# A minibinder on the helix and loops of a Rhodospirillales response regulator

The starting design was a 68-residue minibinder that set its first helix and the edge of its sheet against a two-component system response regulator from Rhodospirillales. Nothing here comes from measurement; every structure and every effect was predicted.

Target sequence: MAKTILVIEHNKLHLKLFNDILQANSFNTVLTSDERKAIELAKAHYPDLIIMGIRMPSLSDLDTTKLIKSEDDLKEIPIIAVTALTMKDDERNICDSGCDAYIKKPISVVPFIKTIQDFLR

Starting binder sequence: MRTILFKLPPDATEDQLERYAAAVLSEIKRRRPRFRITRIESFDNGYRVTYENDSGDELIVEIQRPPQ

Backbone model:
């Protein structure tokens, strides 16, 4: 049974590219460019993993991650943050949001897929 | 290794750049179905997407707004 990944990414090109990459690796995808729909979509689809694109300085992306982790029926879903942000303060903020891992842009596809697969066992 | 460069006008908006890049990359997927994305890079003025086929041939697609 194919695993389902929810992708939240404001950059439309990155959203398309993540979708292409994930589908080529036999994942089902649910996509949104609007983080405000994240909880709705997670509850509608109960994905096996969430990819959260982080824009800086966006408090709403990190708040959305915290909200997902605060929901009893969603909190066990792994969340991988994907970000261009590289400063120590940014890493700390991402970790404090409750994300299970983060991946720095630029994206190398093999390690990206490997990280996802590791969380999905 | 091949590099294909697509240029937009310097005054293109970020939204226009994103839409154009998505269209270009959709065409690459249609014309080169054996090439898979291996790397995605974003810059203030554009994108670089690296593809590779099973033979190890590399294709780099750059979509950029040149500086003024």

Helix 1 of the binder lay along the target helix carrying K12, L13, K16, L17, D20 and I21. Binder strand 2 ran beside target P106 to V109, making backbone hydrogen bonds from T38 to target V109 and from I40 to target I107. From strand 3, binder Y47 reached target N11 and L13. Each mutant was built on the current lead, initially this design, and compared with it.

## Helix 1 and the neighbouring sheet

For L25E, the model expected binding to hold about level. In helix 1, the leucine had rested against target L13 and L17. Glutamate kept L17, gave up L13 and formed a salt bridge with target K16, but also sat near the negative charge of target D20. The gains and costs plausibly cancelled, and the mutation was not kept.

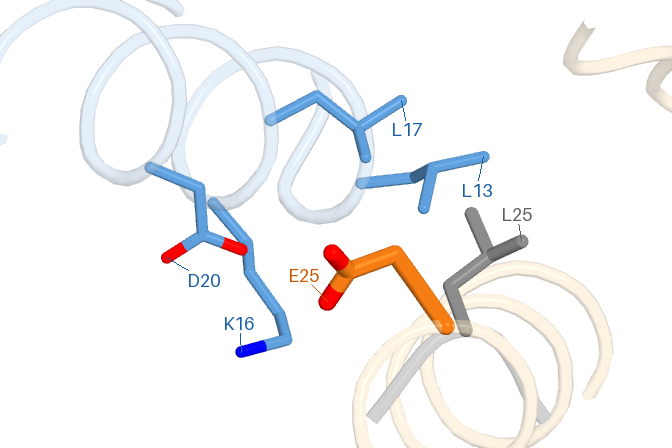
L25E beside target L13, K16, L17 and D20, with the old side chain in gray, the new one in orange and target residues in blue. Only one of the repeated predictions is pictured each time, with dashes for its possible hydrogen bonds; the text follows the consensus of the predictions, so the two can differ.

V49A left the binder's predicted hold on the target looser than the current lead's. This strand 3 valine had only grazed target L17, yet the mutant could not be placed reliably. With so little direct contact to lose, the valine may have mattered by supporting the binder's own packing.

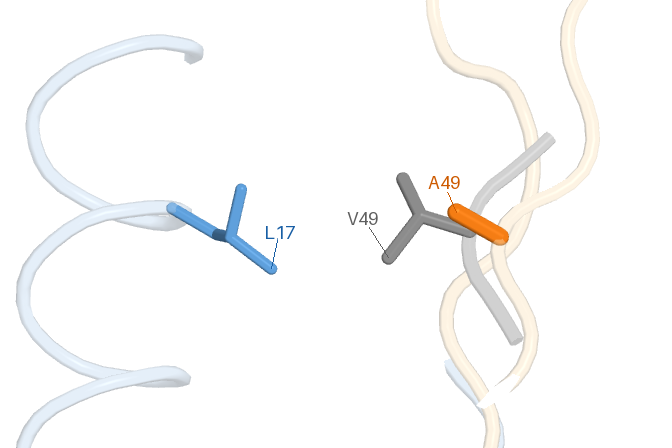
V49A shown with target L17.

K29Y weakened predicted affinity. The helix 1 lysine had lain against target D20 and formed a salt bridge with it, which a neutral tyrosine cannot do. Losing that charge pair was a likely cause, though the mutant gave no dependable structure to check.

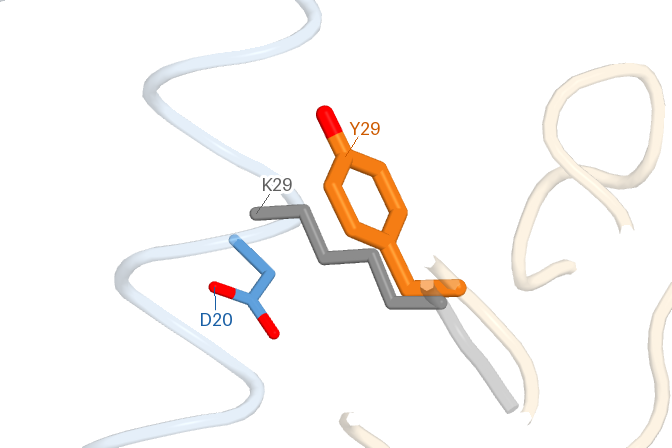
K29Y shown with target D20.

Swapping in V49S made for a weaker binder in the model. The valine's light touch on target L17 gave way to an uncertain binding arrangement. Serine is small and polar, so, like alanine, it may have underfilled a space suited to a branched hydrophobic side chain.

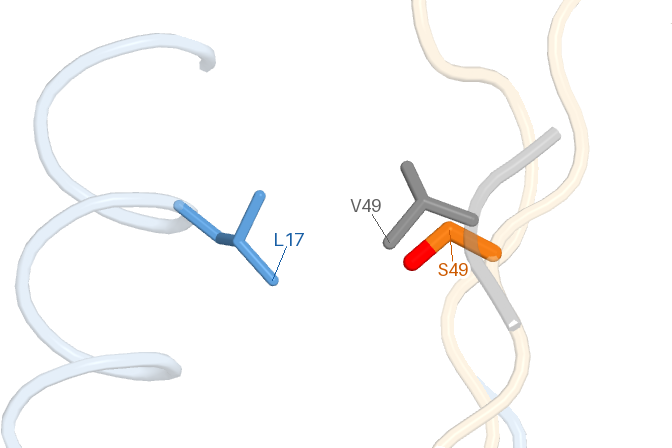
V49S next to target L17.

With A22E introduced, the computed verdict was essentially no change. The helix 1 alanine had just brushed target L13 and K16, whereas glutamate leaned on K16 without forming a salt bridge. The added contact brought no clear benefit, and alanine stayed.

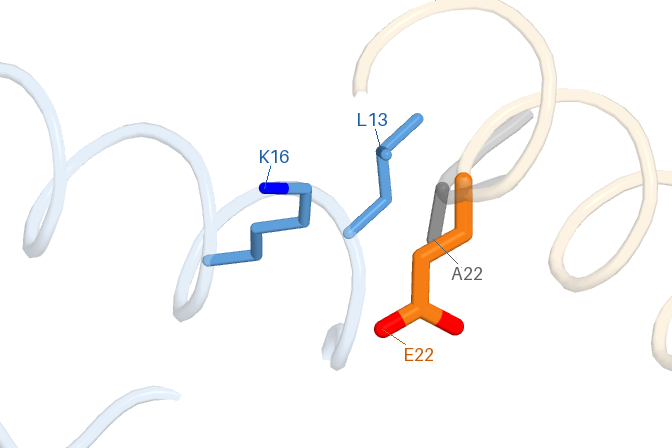
A22E with target L13 and K16.

For E41R, the model expected binding to fall. The strand 2 glutamate had sat against target P106, and the mutant found no convincing position on the target. That contact alone did not explain why reversing the charge should hurt.

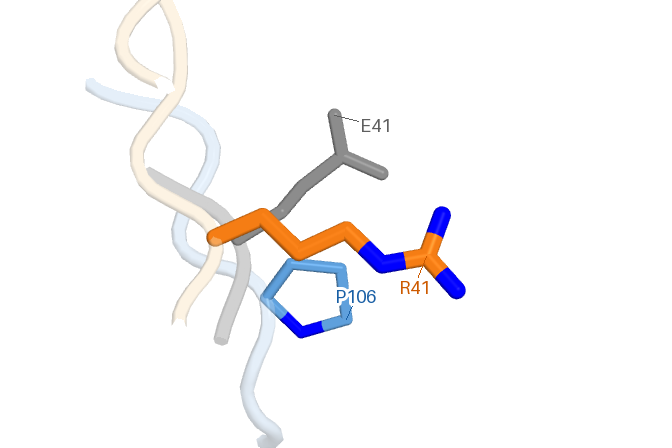
E41R beside target P106.

## Around target L13, L17 and I21

L25Y left the predicted hold far tighter, and this mutant became the current lead. Tyrosine covered target L13 and L17 just as leucine had, while binder I40 gained contacts with target F18 and I21. The broad ring may have fitted this hydrophobic face better and helped strand 2 settle against it.

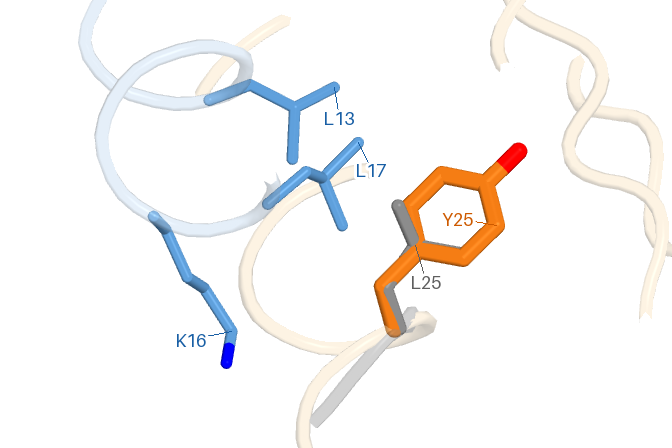
L25Y among target L13, K16 and L17.

I37Q sharply weakened predicted affinity. The strand 2 isoleucine had nestled against target I21, and with glutamine the complex could no longer be modelled with confidence. A polar amide was probably a poor partner for that greasy patch, since burying it costs hydrogen bonds to water.

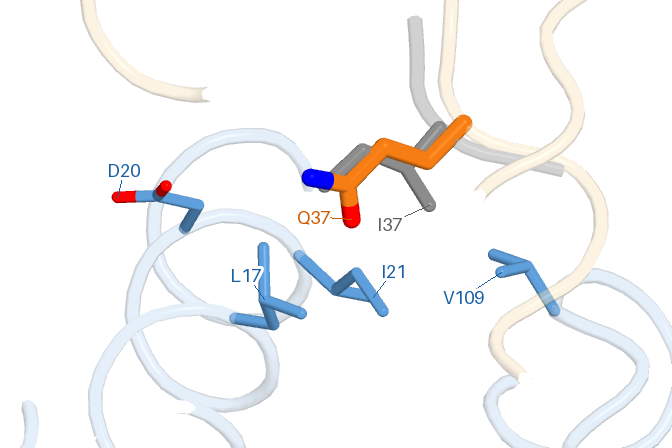
I37Q with target L17, D20, I21 and V109.

Swapping in Y25R gave a much weaker predicted binder. Tyrosine had lain across target L13 and L17, while arginine yielded no trustworthy placement. Losing the ring and bringing a positive charge near target K16 could both have contributed. Charge as such seemed an incomplete explanation, because glutamate here had roughly matched leucine.

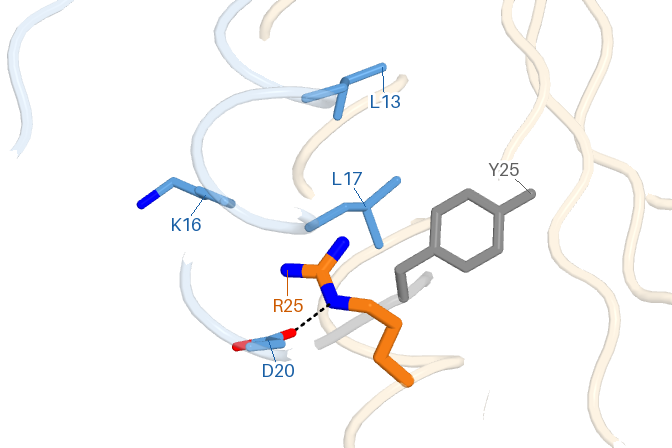
Y25R among target L13, K16, L17 and D20.

## Strands 2 and 3

When E41R was introduced again, now alongside Y25, the computed verdict was impairment. This time the mutant could be placed, and arginine touched target P106 as glutamate had. The contacts left the loss unexplained, but the preference for glutamate held in both backgrounds.

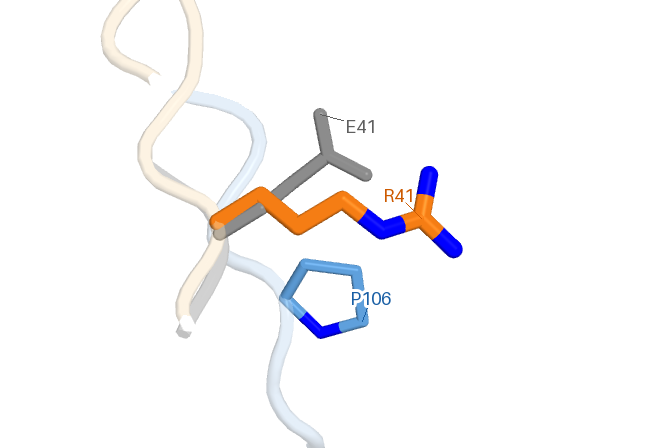
E41R and target P106 in close-up.

For V49Q, the model expected binding to fall steeply. Glutamine skimmed target L13 where valine had skimmed L17, and the larger shifts came elsewhere. Binder Y25 left target L13 for K16 and a hydrogen bond to D20, and binder E18 gained contact with target N11. Meanwhile, binder K29 lost its packing against target D20, and binder I40 lost target F18. Together with the alanine and serine results, this suggested that valine helped position the interface from behind.

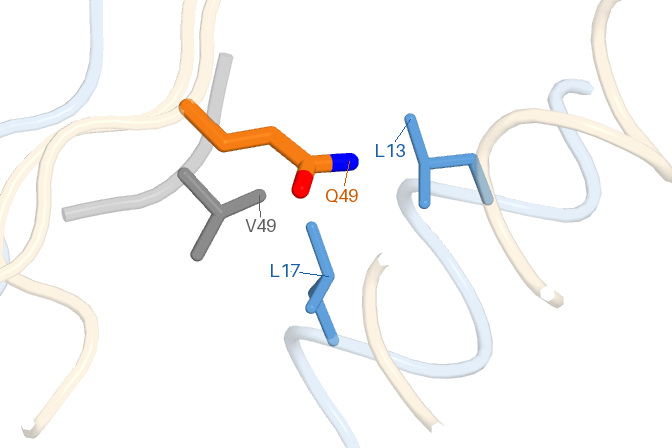
V49Q with target L13 and L17.

## Helix 1 beside target N11 and K12

A22V left the modelled hold tighter and joined L25Y in the current lead. Where alanine had hardly reached target L13 and K16, valine pressed against K12 and L13. Binder E18 gained contact with target N11, and binder Y25 added target K16 and a hydrogen bond to D20. In exchange, binder S26 lost its hydrogen bond to target K16, K29 its packing on target D20, and I40 its contact with target I21. Since glutamate had made little difference here, compact hydrophobic bulk seemed to be the useful addition.

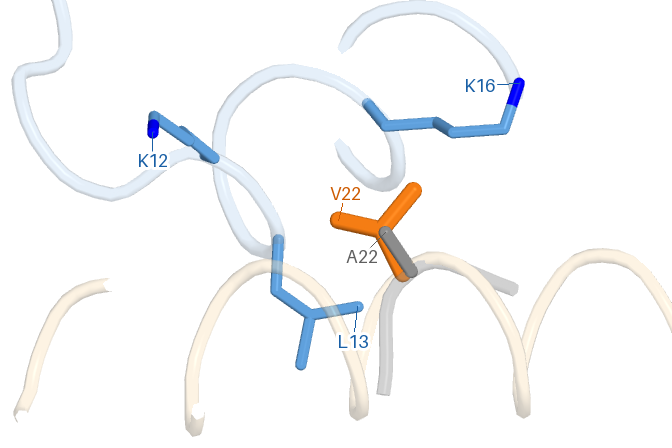
A22V with target K12, L13 and K16.

E18Q improved predicted affinity and was carried forward as well. Glutamine kept the glutamate's contact with target N11 and its hydrogen bond to the backbone of target K12, and it also settled against K12. Binder R19 gained contact with that lysine too, while binder Y25 lost target L13. A neutral amide is generally cheaper to shield from water than a carboxylate, which may have allowed the closer fit.

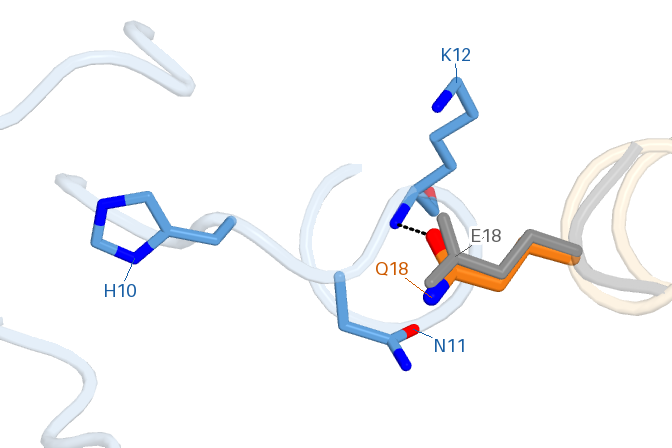
E18Q with target H10, N11 and K12.

## The sheet and the target loops

Swapping in E52K gave an about equally good binder in the model, and it was not kept. Neither side chain at this strand 3 position made lasting contact with the target, which probably explained why a charge reversal mattered so little.

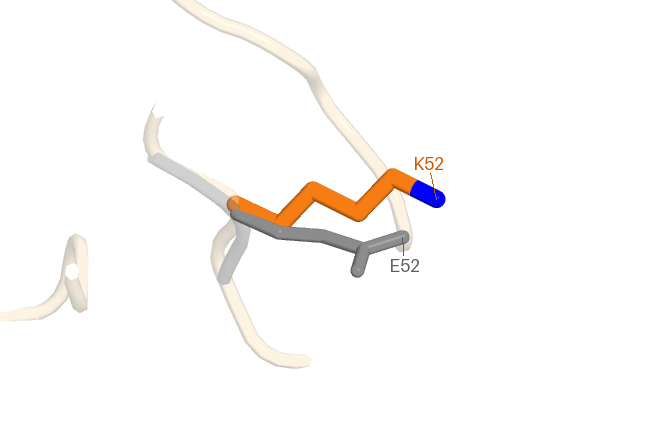
E52K, with no target residue close enough to be drawn.

With I40E introduced, the computed verdict was severe impairment. The strand 2 isoleucine had been tucked among target L17, F18 and I107 while its backbone hydrogen-bonded to I107. The mutant had no reliable bound structure. Putting a carboxylate into that hydrophobic cluster was probably costly and may also have disturbed the backbone pairing.

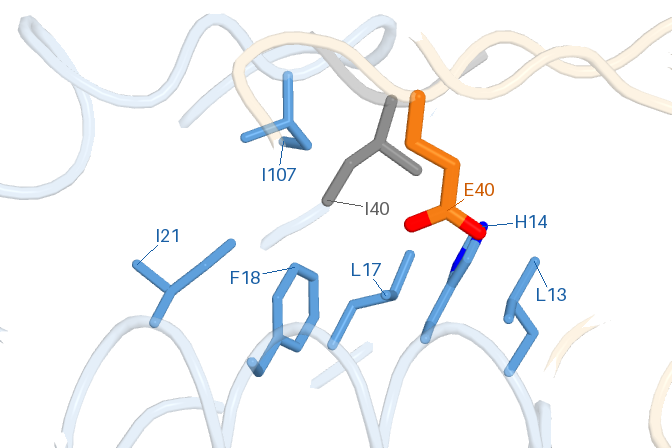
I40E laid onto the earlier design's pose, with target L13, H14, L17, F18, I21 and I107.

For Y47M, the model expected binding to drop a long way. Methionine kept the contact with target L13 but lost the tyrosine's hydrogen bond and packing with target N11. Binder Y25 regained target L13 and binder I40 picked up target H14, while binder R19 parted from target K12 and binder I37 from target V109. Tyrosine probably suited this strand 3 site because it could serve a hydrophobic and a polar neighbour at once, although the mutant did not separate the roles of ring and hydroxyl.

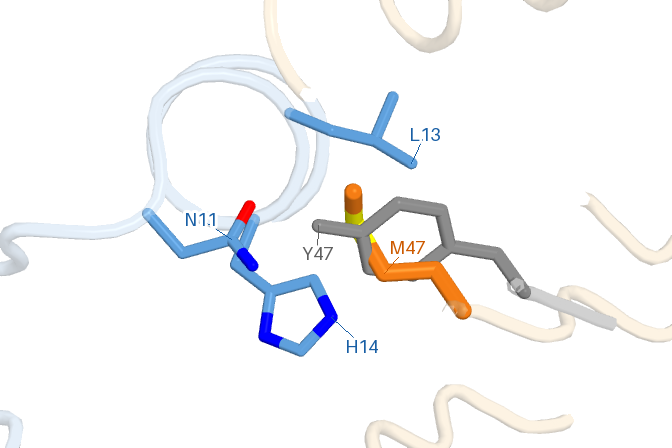
Y47M with target N11, L13 and H14.

## The interface as a whole

The best design overall carried L25Y, A22V and E18Q, all in helix 1. It was predicted to bind far better than the starting design, and its interface was modelled with confidence.

Final binder sequence: MRTILFKLPPDATEDQLQRYAVAVYSEIKRRRPRFRITRIESFDNGYRVTYENDSGDELIVEIQRPPQ

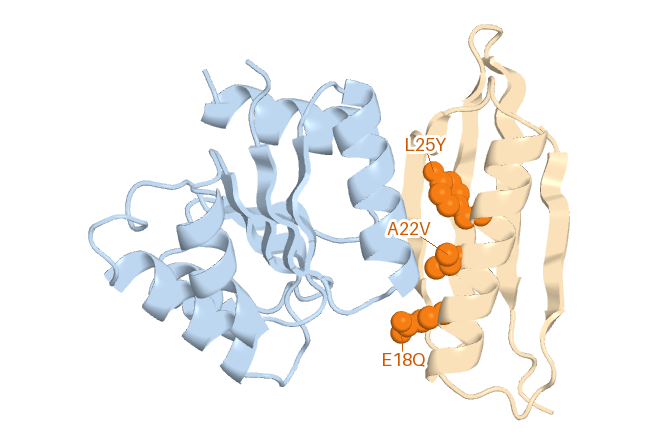
The whole final complex, with the target in pale blue, the binder in pale orange and the side chains that differ from the start as orange spheres.

On the binder's helix, the predictions favored tyrosine at 25, which ended up against target K16, L17 and D20, a compact hydrophobic residue at 22 against target K12 and L13, and a neutral amide at 18 beside target N11 and K12. Lysine at 29, paired with target D20, was preferred to tyrosine. Binder D15 retained its salt bridge with target K12, but its contribution was never tested.

On the sheet, they favored isoleucines at 37 and 40, which met the hydrophobic surface of target L17, F18, I21, I107 and V109 from a strand hydrogen-bonded to the target's backbone. They also favored tyrosine at 47 for target N11 and L13, and valine at 49 despite its slight direct contact. The changes to avoid were polar or charged side chains at 37 and 40, smaller or polar ones at 49, arginine at 25 or 41, and giving up the lysine at 29 or the tyrosine at 47.